Designing a minibinder against a Clostridiaceae phosphoesterase

This site on a Clostridiaceae phosphoesterase posed a mixed chemical problem: a strand edge with backbone groups available for hydrogen bonding, flanked by both nonpolar and charged side chains. A 63-residue minibinder had to accommodate all three. All structures and outcomes described here were computed, and none was measured.

Target sequence: MKVAVIADTHLKSMKKPLPRLLYQRLINVDVIFHCGDIQHQDVLSELEGFAPVYAVKGNGDSGDMVTNLPEKCIVELNGYRIGIFHGHGEKGRTVDRAFNSFIHENVDIVIFGHSHQPLLQTKSGILLLNPGSPTVKRREKKYSFILLYLEETLRCEFVLF

Starting binder: MSEPRPYRIIVTVTRRGDRWVYRPSNQPRGRTPEEIAEFRRAVDEFARRSGLDDPENIRMEPL

Co-folded model of the target and the binder:
Amino acid sequence: MKVAVIADTHLKSMKKPLPRLLYQRLINVDVIFHCGDIQHQDVLSELEGFAPVYAVKGNGDSGDMVTNLPEKCIVELNGYRIGIFHGHGEKGRTVDRAFNSFIHENVDIVIFGHSHQPLLQTKSGILLLNPGSPTVKRREKKYSFILLYLEETLRCEFVLF
Amino acid sequence: MSEPRPYRIIVTVTRRGDRWVYRPSNQPRGRTPEEIAEFRRAVDEFARRSGLDDPENIRMEPL
């Protein structure tokens, strides 16, 4: 099972499309996760053209900009329980807020965003993944997203561009 | 004057009981001595940021 993980697209419209490299790598994915700060429903509609989308609300997602999104969710794919939370909040590090949101939820994987920093960590039996952003670098040298291959062995591929 | 180059960072993990175990990966695969050195630095930075004990568990390839 091939899964795309993106976050922090920050597109208020589709005037400028998502990056071509991202579209090329979305071909033949089975599922797409968007970890928040989407900012326009058309972004989700565009992604739905490739595969089913699971998305959560980020701190930059106003009520009417993107409808019917939870603040966090848990999805079970290919025998893995995957927690999704944007990671926003006022205290501590983003990775710790994401971790703490699922500490009692018996998840295998937590995916999050907010910091725009690609990251992989393991903590207390949880694999923590941040895809960075494909459109907004902030302090990073490159844009990024993740391709996650959910097999008996997990392959985490960070694409940096 | 350097242009950005797309690349991939690949980490392979497996579930062993209640923990994740990293699987060994190949060394960075550049085409020139300069590219190999650049990729090793990028791998080391990613490992440090991620708290990974062994950079040998990280593979980096040009895209």

In the starting model, the binder's first strand paired with the target's edge through Tyr7, Ile9, Val11 and Val13. Its second strand contributed Trp20 and Tyr22, and its helix Phe46, Arg49 and Ser50. Each trial made replacements in the binder, starting from the best design so far and being judged against it. Replacements were carried forward only where stated.

Trial 1 put glycine in place of Arg8, leucine in place of Val11, valine in place of Thr14 and methionine in place of Arg49. It ranked far worse. Arg8 and Arg49 had formed salt bridges with target Glu157 and Glu140. Glycine may have loosened the first strand, but the variant could not be placed reliably, leaving the cause open.

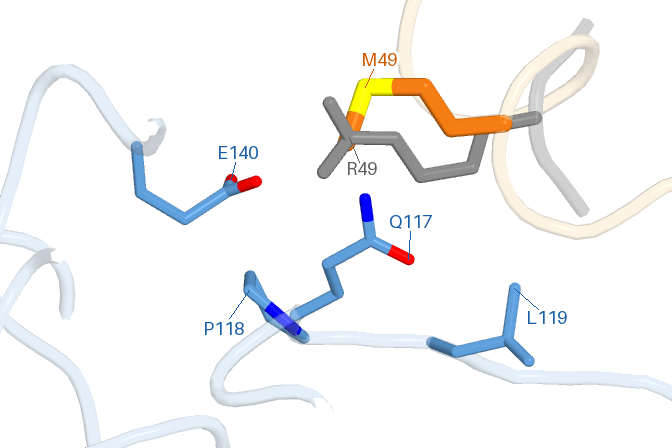
Methionine (orange) in place of Arg49 (gray), overlaid on the earlier pose, with target Leu119 and Glu140 (blue). Here and below, any dashes link polar atoms that lie close in one sampled model; the text follows the consensus of the predictions, so the two can differ.

Trial 2, with isoleucine in place of Arg5, leucine in place of Ile9, phenylalanine in place of Thr12 and proline in place of Val13, ranked worse. Pro13 still touched target Leu154 but lost the backbone hydrogen bond to it. Proline has no amide hydrogen to donate, so interrupted strand pairing was a likely cause.

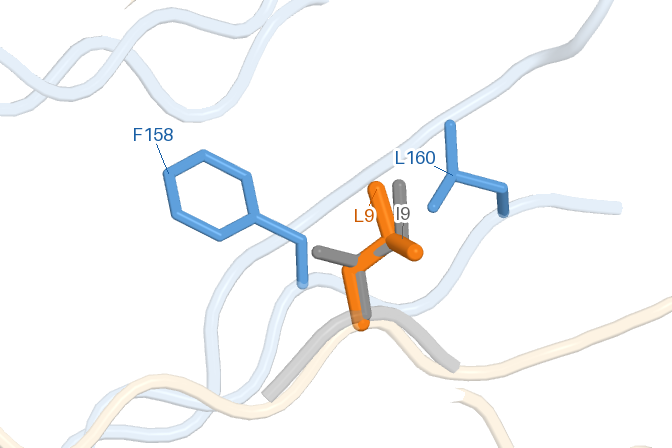
Leucine in place of Ile9, with target Phe158 and Leu160.

Trial 3 tried glutamine in place of Arg8, lysine in place of Arg15, asparagine in place of Asp18 and phenylalanine in place of Trp20. Predicted binding was greatly reduced. Trp20 had nestled among target Tyr80, Ile126, Leu127 and Leu154, hydrogen bonding to the backbone of target Asp108 and Gly125. The smaller phenylalanine, with no ring donor, touched only target Thr122. Lys15 also lost arginine's salt bridge to target Asp108.

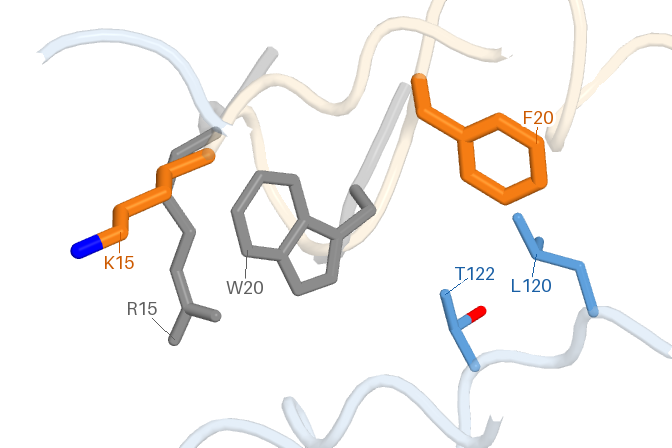
Phenylalanine in place of Trp20 and lysine in place of Arg15, with the earlier binder overlaid, beside target Leu120 and Thr122.

Trial 4 paired phenylalanine in place of Trp20 with proline in place of Arg31, and ranked far worse. No dependable complex emerged. Loop residue Arg31 had made no lasting target contact, which pointed to the missing tryptophan, although proline could have disturbed the fold.

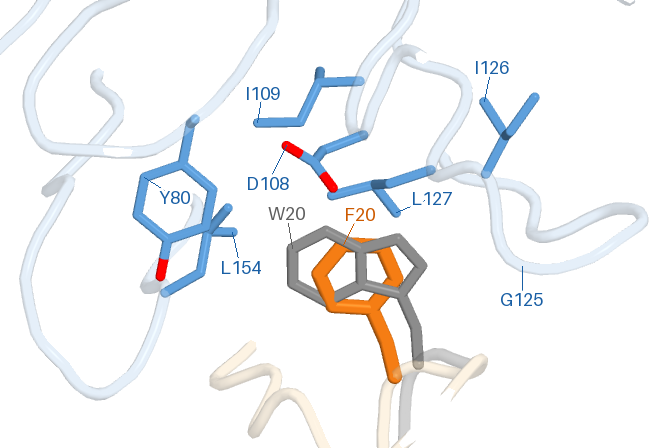
Phenylalanine in place of Trp20, with target Tyr80, Asp108 and Leu127.

Trial 5 put alanine in place of Pro6, leucine in place of Ile9, and isoleucine in place of both Val13 and Leu52. Predicted binding improved, and all four were kept. Ile13 preserved the backbone bond to target Leu154 while its side chain shifted to target Leu127, perhaps fitting that nonpolar patch better. Ala6 and Leu9 retained their predecessors' contacts, while binder Tyr22 let go of target Thr122. No single replacement could be credited.

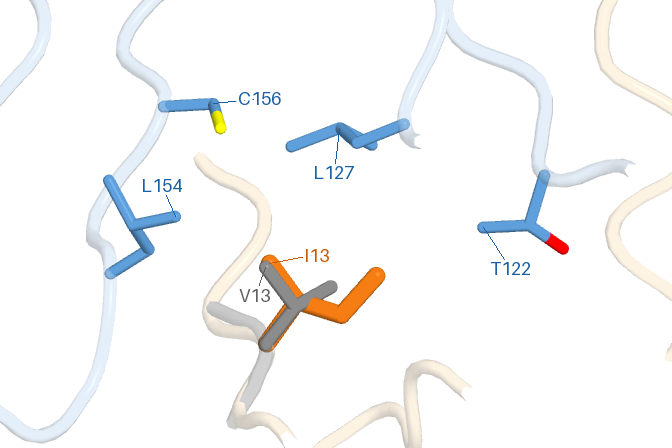
Isoleucine in place of Val13, with target Leu127 and Leu154.

With leucine in place of Ala6 and lysine in place of Ile13, trial 6 ranked far worse. Its binding geometry was uncertain. Ile13 had rested against target Leu127, where a charge would probably be costly to bury.

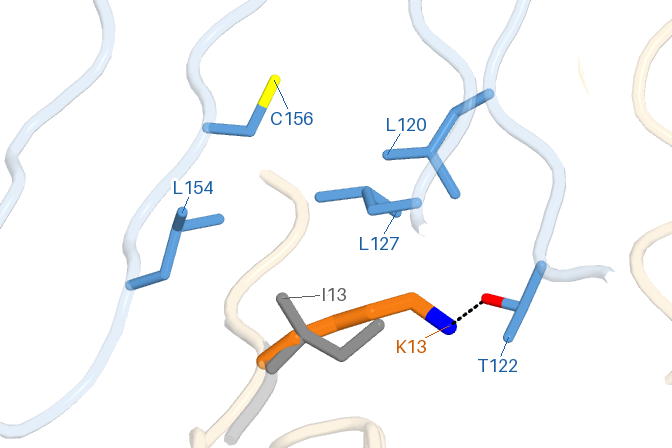
Lysine in place of Ile13, with target Leu120, Leu127 and Leu154.

Trial 7 combined valine in place of Ala6, glutamine in place of Arg15, and phenylalanine in place of both Arg19 and Tyr22. Predicted binding fell sharply. Neutral glutamine could not reproduce the salt bridge to target Asp108, but without a trustworthy structure this remained just one possible cause.

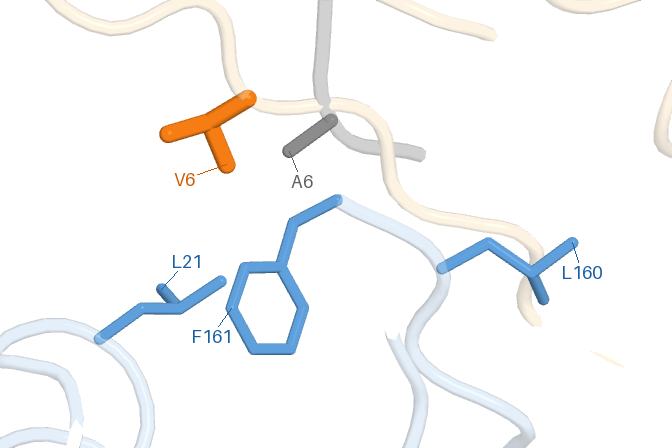
Valine in place of Ala6, with target Leu21 and Phe161.

Trial 8 introduced lysine in place of Val11, valine in place of Tyr22, glycine in place of Ser50 and lysine in place of Arg59. It ranked far worse. Lys11 kept the backbone bond to target Cys156 but brought a charged side chain against target Leu120, which also lost Tyr22's packing and Ser50's hydrogen bond. New contacts along the binder's helix apparently did not compensate.

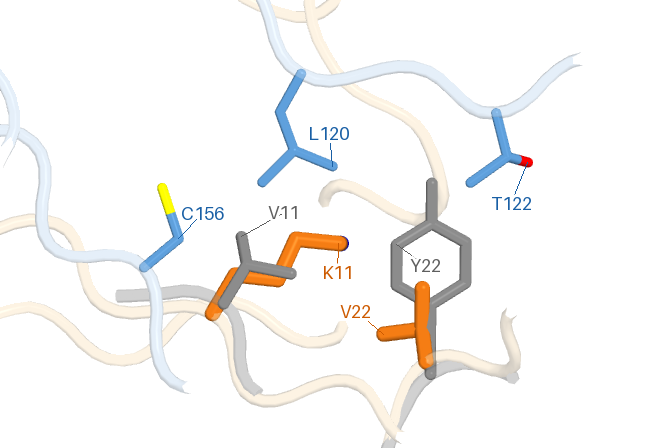
Lysine in place of Val11 and valine in place of Tyr22, with target Leu120, Thr122 and Cys156.

Trial 9 used histidine in place of Arg5, glutamate in place of Leu9, phenylalanine in place of Arg49 and asparagine in place of Ser50. Predicted binding was much reduced, and the binder's position was unresolved. Glutamate probably suited target Leu160 poorly, and phenylalanine could not form Arg49's salt bridge to target Glu140.

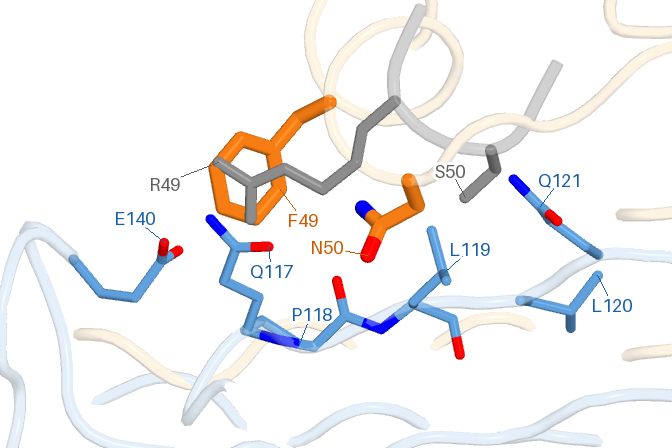
Phenylalanine in place of Arg49 and asparagine in place of Ser50, overlaid on the earlier pose, with target Leu120 and Glu140.

Trial 10 put tryptophan in place of Tyr7, valine in place of Ile13, and proline in place of both Thr12 and Tyr22. The variant ranked far worse and had no reliable placement. A proline in each of two strands plausibly distorted the sheet presented to the target.

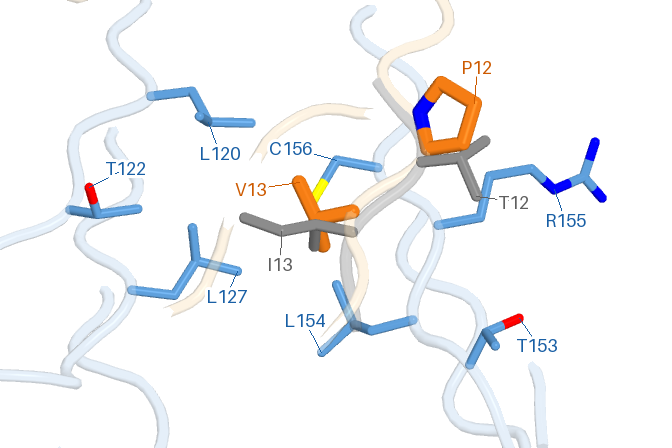
Valine in place of Ile13 and proline in place of Thr12, with target Leu127, Thr153 and Leu154.

Trial 11 tested glutamate in place of both Ile13 and Asp18, phenylalanine in place of Tyr22 and tyrosine in place of Phe46. Predicted binding dropped steeply, leaving no credible complex. A charge near target Leu127 and a hydroxyl where Phe46 had met target Leu120 and Phe158 may both have been unwelcome on these nonpolar surfaces.

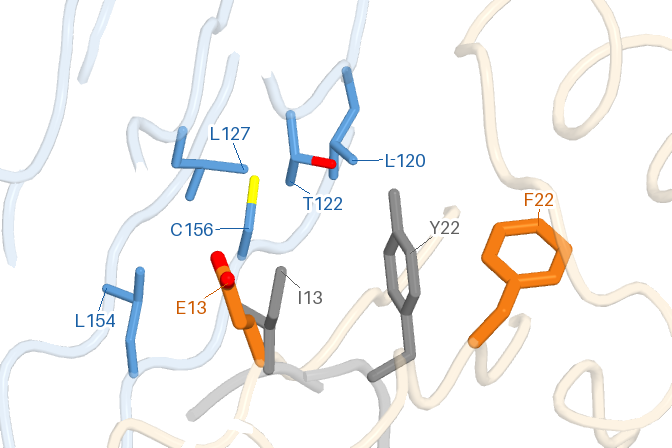
Glutamate in place of Ile13 and phenylalanine in place of Tyr22, with target Leu120 and Leu127.

Trial 12 brought methionine in place of Arg5, leucine in place of Thr12, valine in place of Ile13 and tyrosine in place of Glu38. It ranked better and became the best design so far. Thr12 had only grazed the target, whereas Leu12 lay against target Arg155, whose side chain has a nonpolar stem. Met5 kept the backbone bond to target Lys142 while removing a nearby like charge. Either could have helped. Val13 preserved isoleucine's contacts, and Tyr38, on the helix, merely brushed target Lys142.

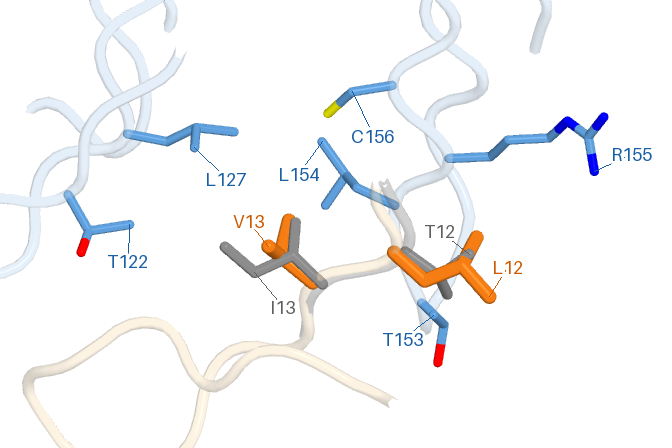
Valine in place of Ile13 and leucine in place of Thr12, with target Leu127, Leu154 and Arg155.

In trial 13, asparagine in place of Pro4 and alanine in place of Met60 improved predicted binding, and both were carried forward. Asn4 only skimmed target Lys142, but binder Glu3 gained a backbone hydrogen bond to that residue, possibly because removing proline freed the loop. Position 60, in the third strand, made no stable target contact before or after.

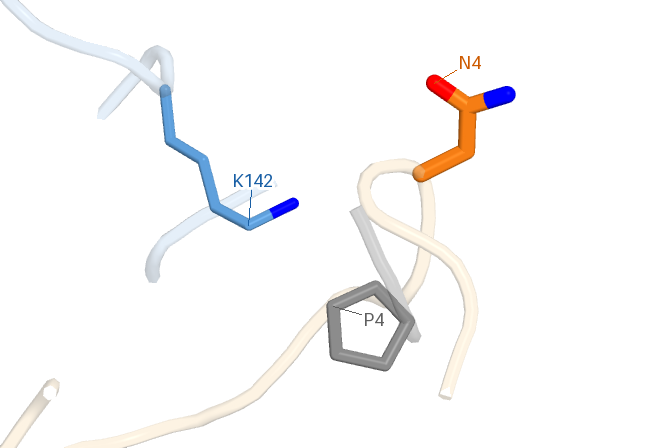
Asparagine in place of Pro4, with the earlier binder overlaid, beside target Lys142.

Trial 14, with tryptophan in place of Tyr7, proline in place of Arg15, lysine in place of Asn26 and phenylalanine in place of Tyr38, ranked far worse. Its new contacts could not be established. Proline removed the charge that had paired with target Asp108, and tryptophan may have fitted less well against target Lys142 and Leu160.

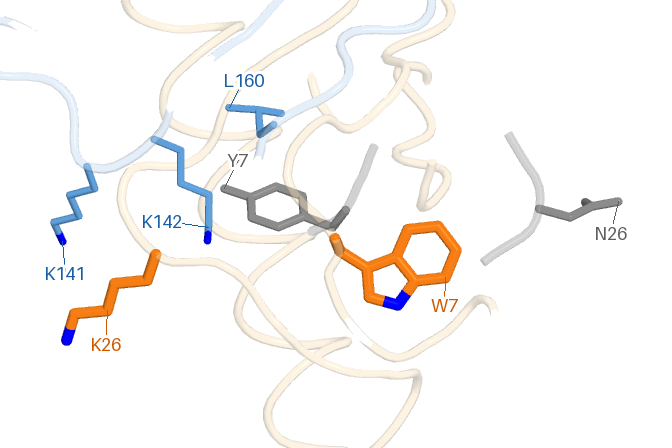
Tryptophan in place of Tyr7 and lysine in place of Asn26, overlaid on the earlier pose, with target Lys142 and Leu160.

Trial 15 put tryptophan in place of Ala6, isoleucine in place of Val11, leucine in place of Arg15 and methionine in place of Trp20. Predicted binding was reduced. Trp6 gained contact with target Leu21, and Ile11 with target Phe158. However, Leu15 lost the salt bridge and Met20 reached only target Thr122, losses that seemingly outweighed the added packing.

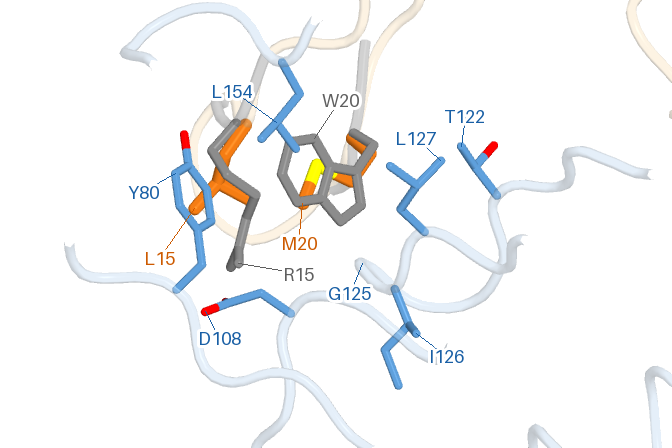
Methionine in place of Trp20 and leucine in place of Arg15, with target Tyr80, Asp108 and Thr122.

In trial 16, tyrosine in place of Arg8 and threonine in place of Leu12 left predicted binding essentially unchanged. Tyr8 gave up the salt bridge to target Glu157, but exchanged a like-charge encounter with target Arg25 for a hydrogen bond and also touched target Val159. Position 12 shifted from target Arg155 to Thr153. Gains and losses may have cancelled.

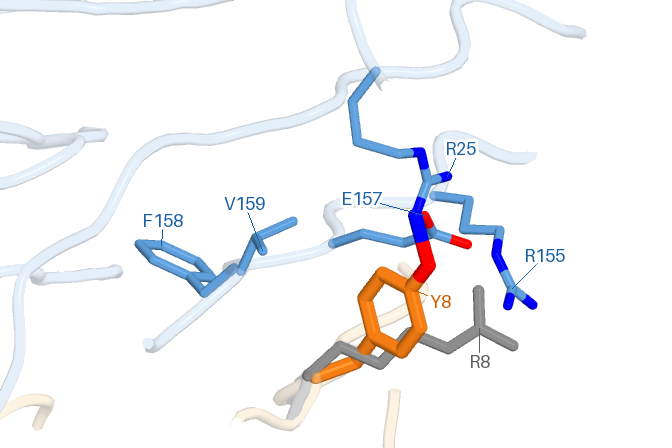
Tyrosine in place of Arg8, with target Arg25, Glu157 and Val159.

Trial 17 combined histidine in place of Asp18, tyrosine in place of Arg23, glutamine in place of Phe46 and aspartate in place of Ser50. It ranked far worse, with no convincing bound arrangement. Phe46 had covered target Leu119, Leu120 and Phe158, and Ser50 had bonded to the backbone of target Leu120. Polar glutamine and charged aspartate were probably poor substitutes.

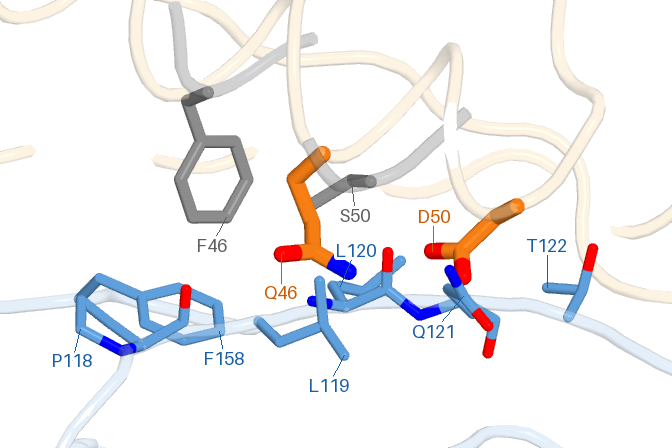
Glutamine in place of Phe46 and aspartate in place of Ser50, overlaid on the earlier pose, with target Leu119, Leu120 and Phe158.

Trial 18 tried tryptophan in place of Tyr7, valine in place of Thr14, and proline in place of both Arg15 and Tyr22. Predicted binding was greatly reduced. Trp7 stayed paired with target Leu160 but left target Lys142. Val14 lost a hydrogen bond to target Glu152, Pro15 the salt bridge to target Asp108, and Pro22 the contact with target Leu120. Binder Trp20 also lost its bond to target Asp108, suggesting that the disturbance spread.

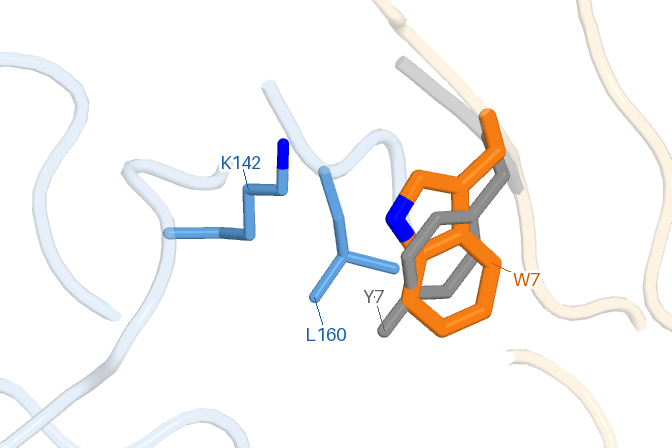
Tryptophan in place of Tyr7, with target Lys142 and Leu160.

Trial 19, with histidine in place of Asn4 and threonine in place of Asp18, ranked about the same. Both loop positions remained at the fringe of the interface, lightly touching target Lys142 and Gly125, respectively.

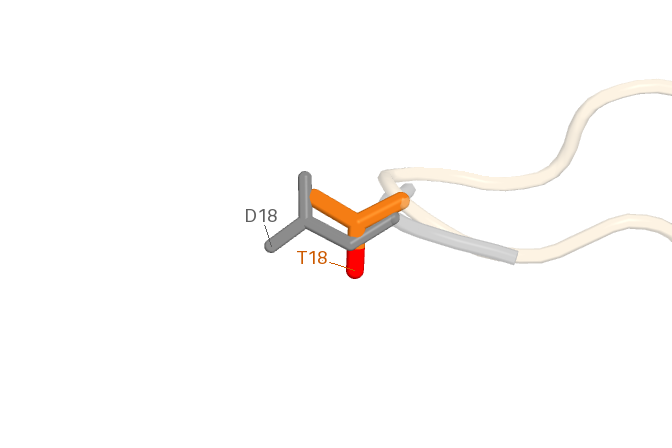
Threonine in place of Asp18, with no target residue near enough to draw.

The best design overall came from trial 13, included the changes from trials 5 and 12, and ranked far better than the start. Its interface was predicted with confidence, and its new residues were Asn4, Met5, Ala6, Leu9, Leu12, Tyr38, Ile52 and Ala60.

Final binder: MSENMAYRLIVLVTRRGDRWVYRPSNQPRGRTPEEIAYFRRAVDEFARRSGIDDPENIRAEPL

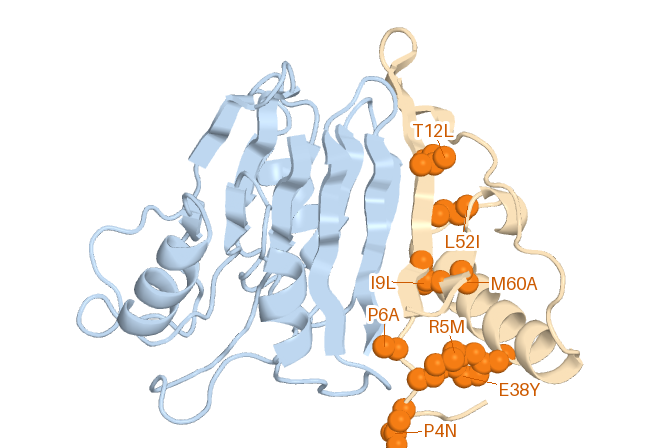
The final complex, with the target pale blue, the binder pale orange and side chains that differ from the start as orange spheres.

The predictions favored an unbroken binder strand pairing positions 7, 9, 11 and 13 with target Leu160, Phe158, Cys156 and Leu154, with tyrosine at 7 and aliphatic side chains at the other three. They favored Trp20 for both packing and hydrogen bonding, Tyr22 and Phe46 against target Leu120, Ser50 bonded to that residue's backbone, and Arg15 and Arg49 opposite target Asp108 and Glu140. Binder positions 4, 5, 8, 12 and 18 accepted some variety. Because replacements always came in groups, individual causes remained inferences, but the predictions argued against prolines in the contacting strands, charges at 9, 11 or 13, polar groups at 46, and smaller side chains at 20.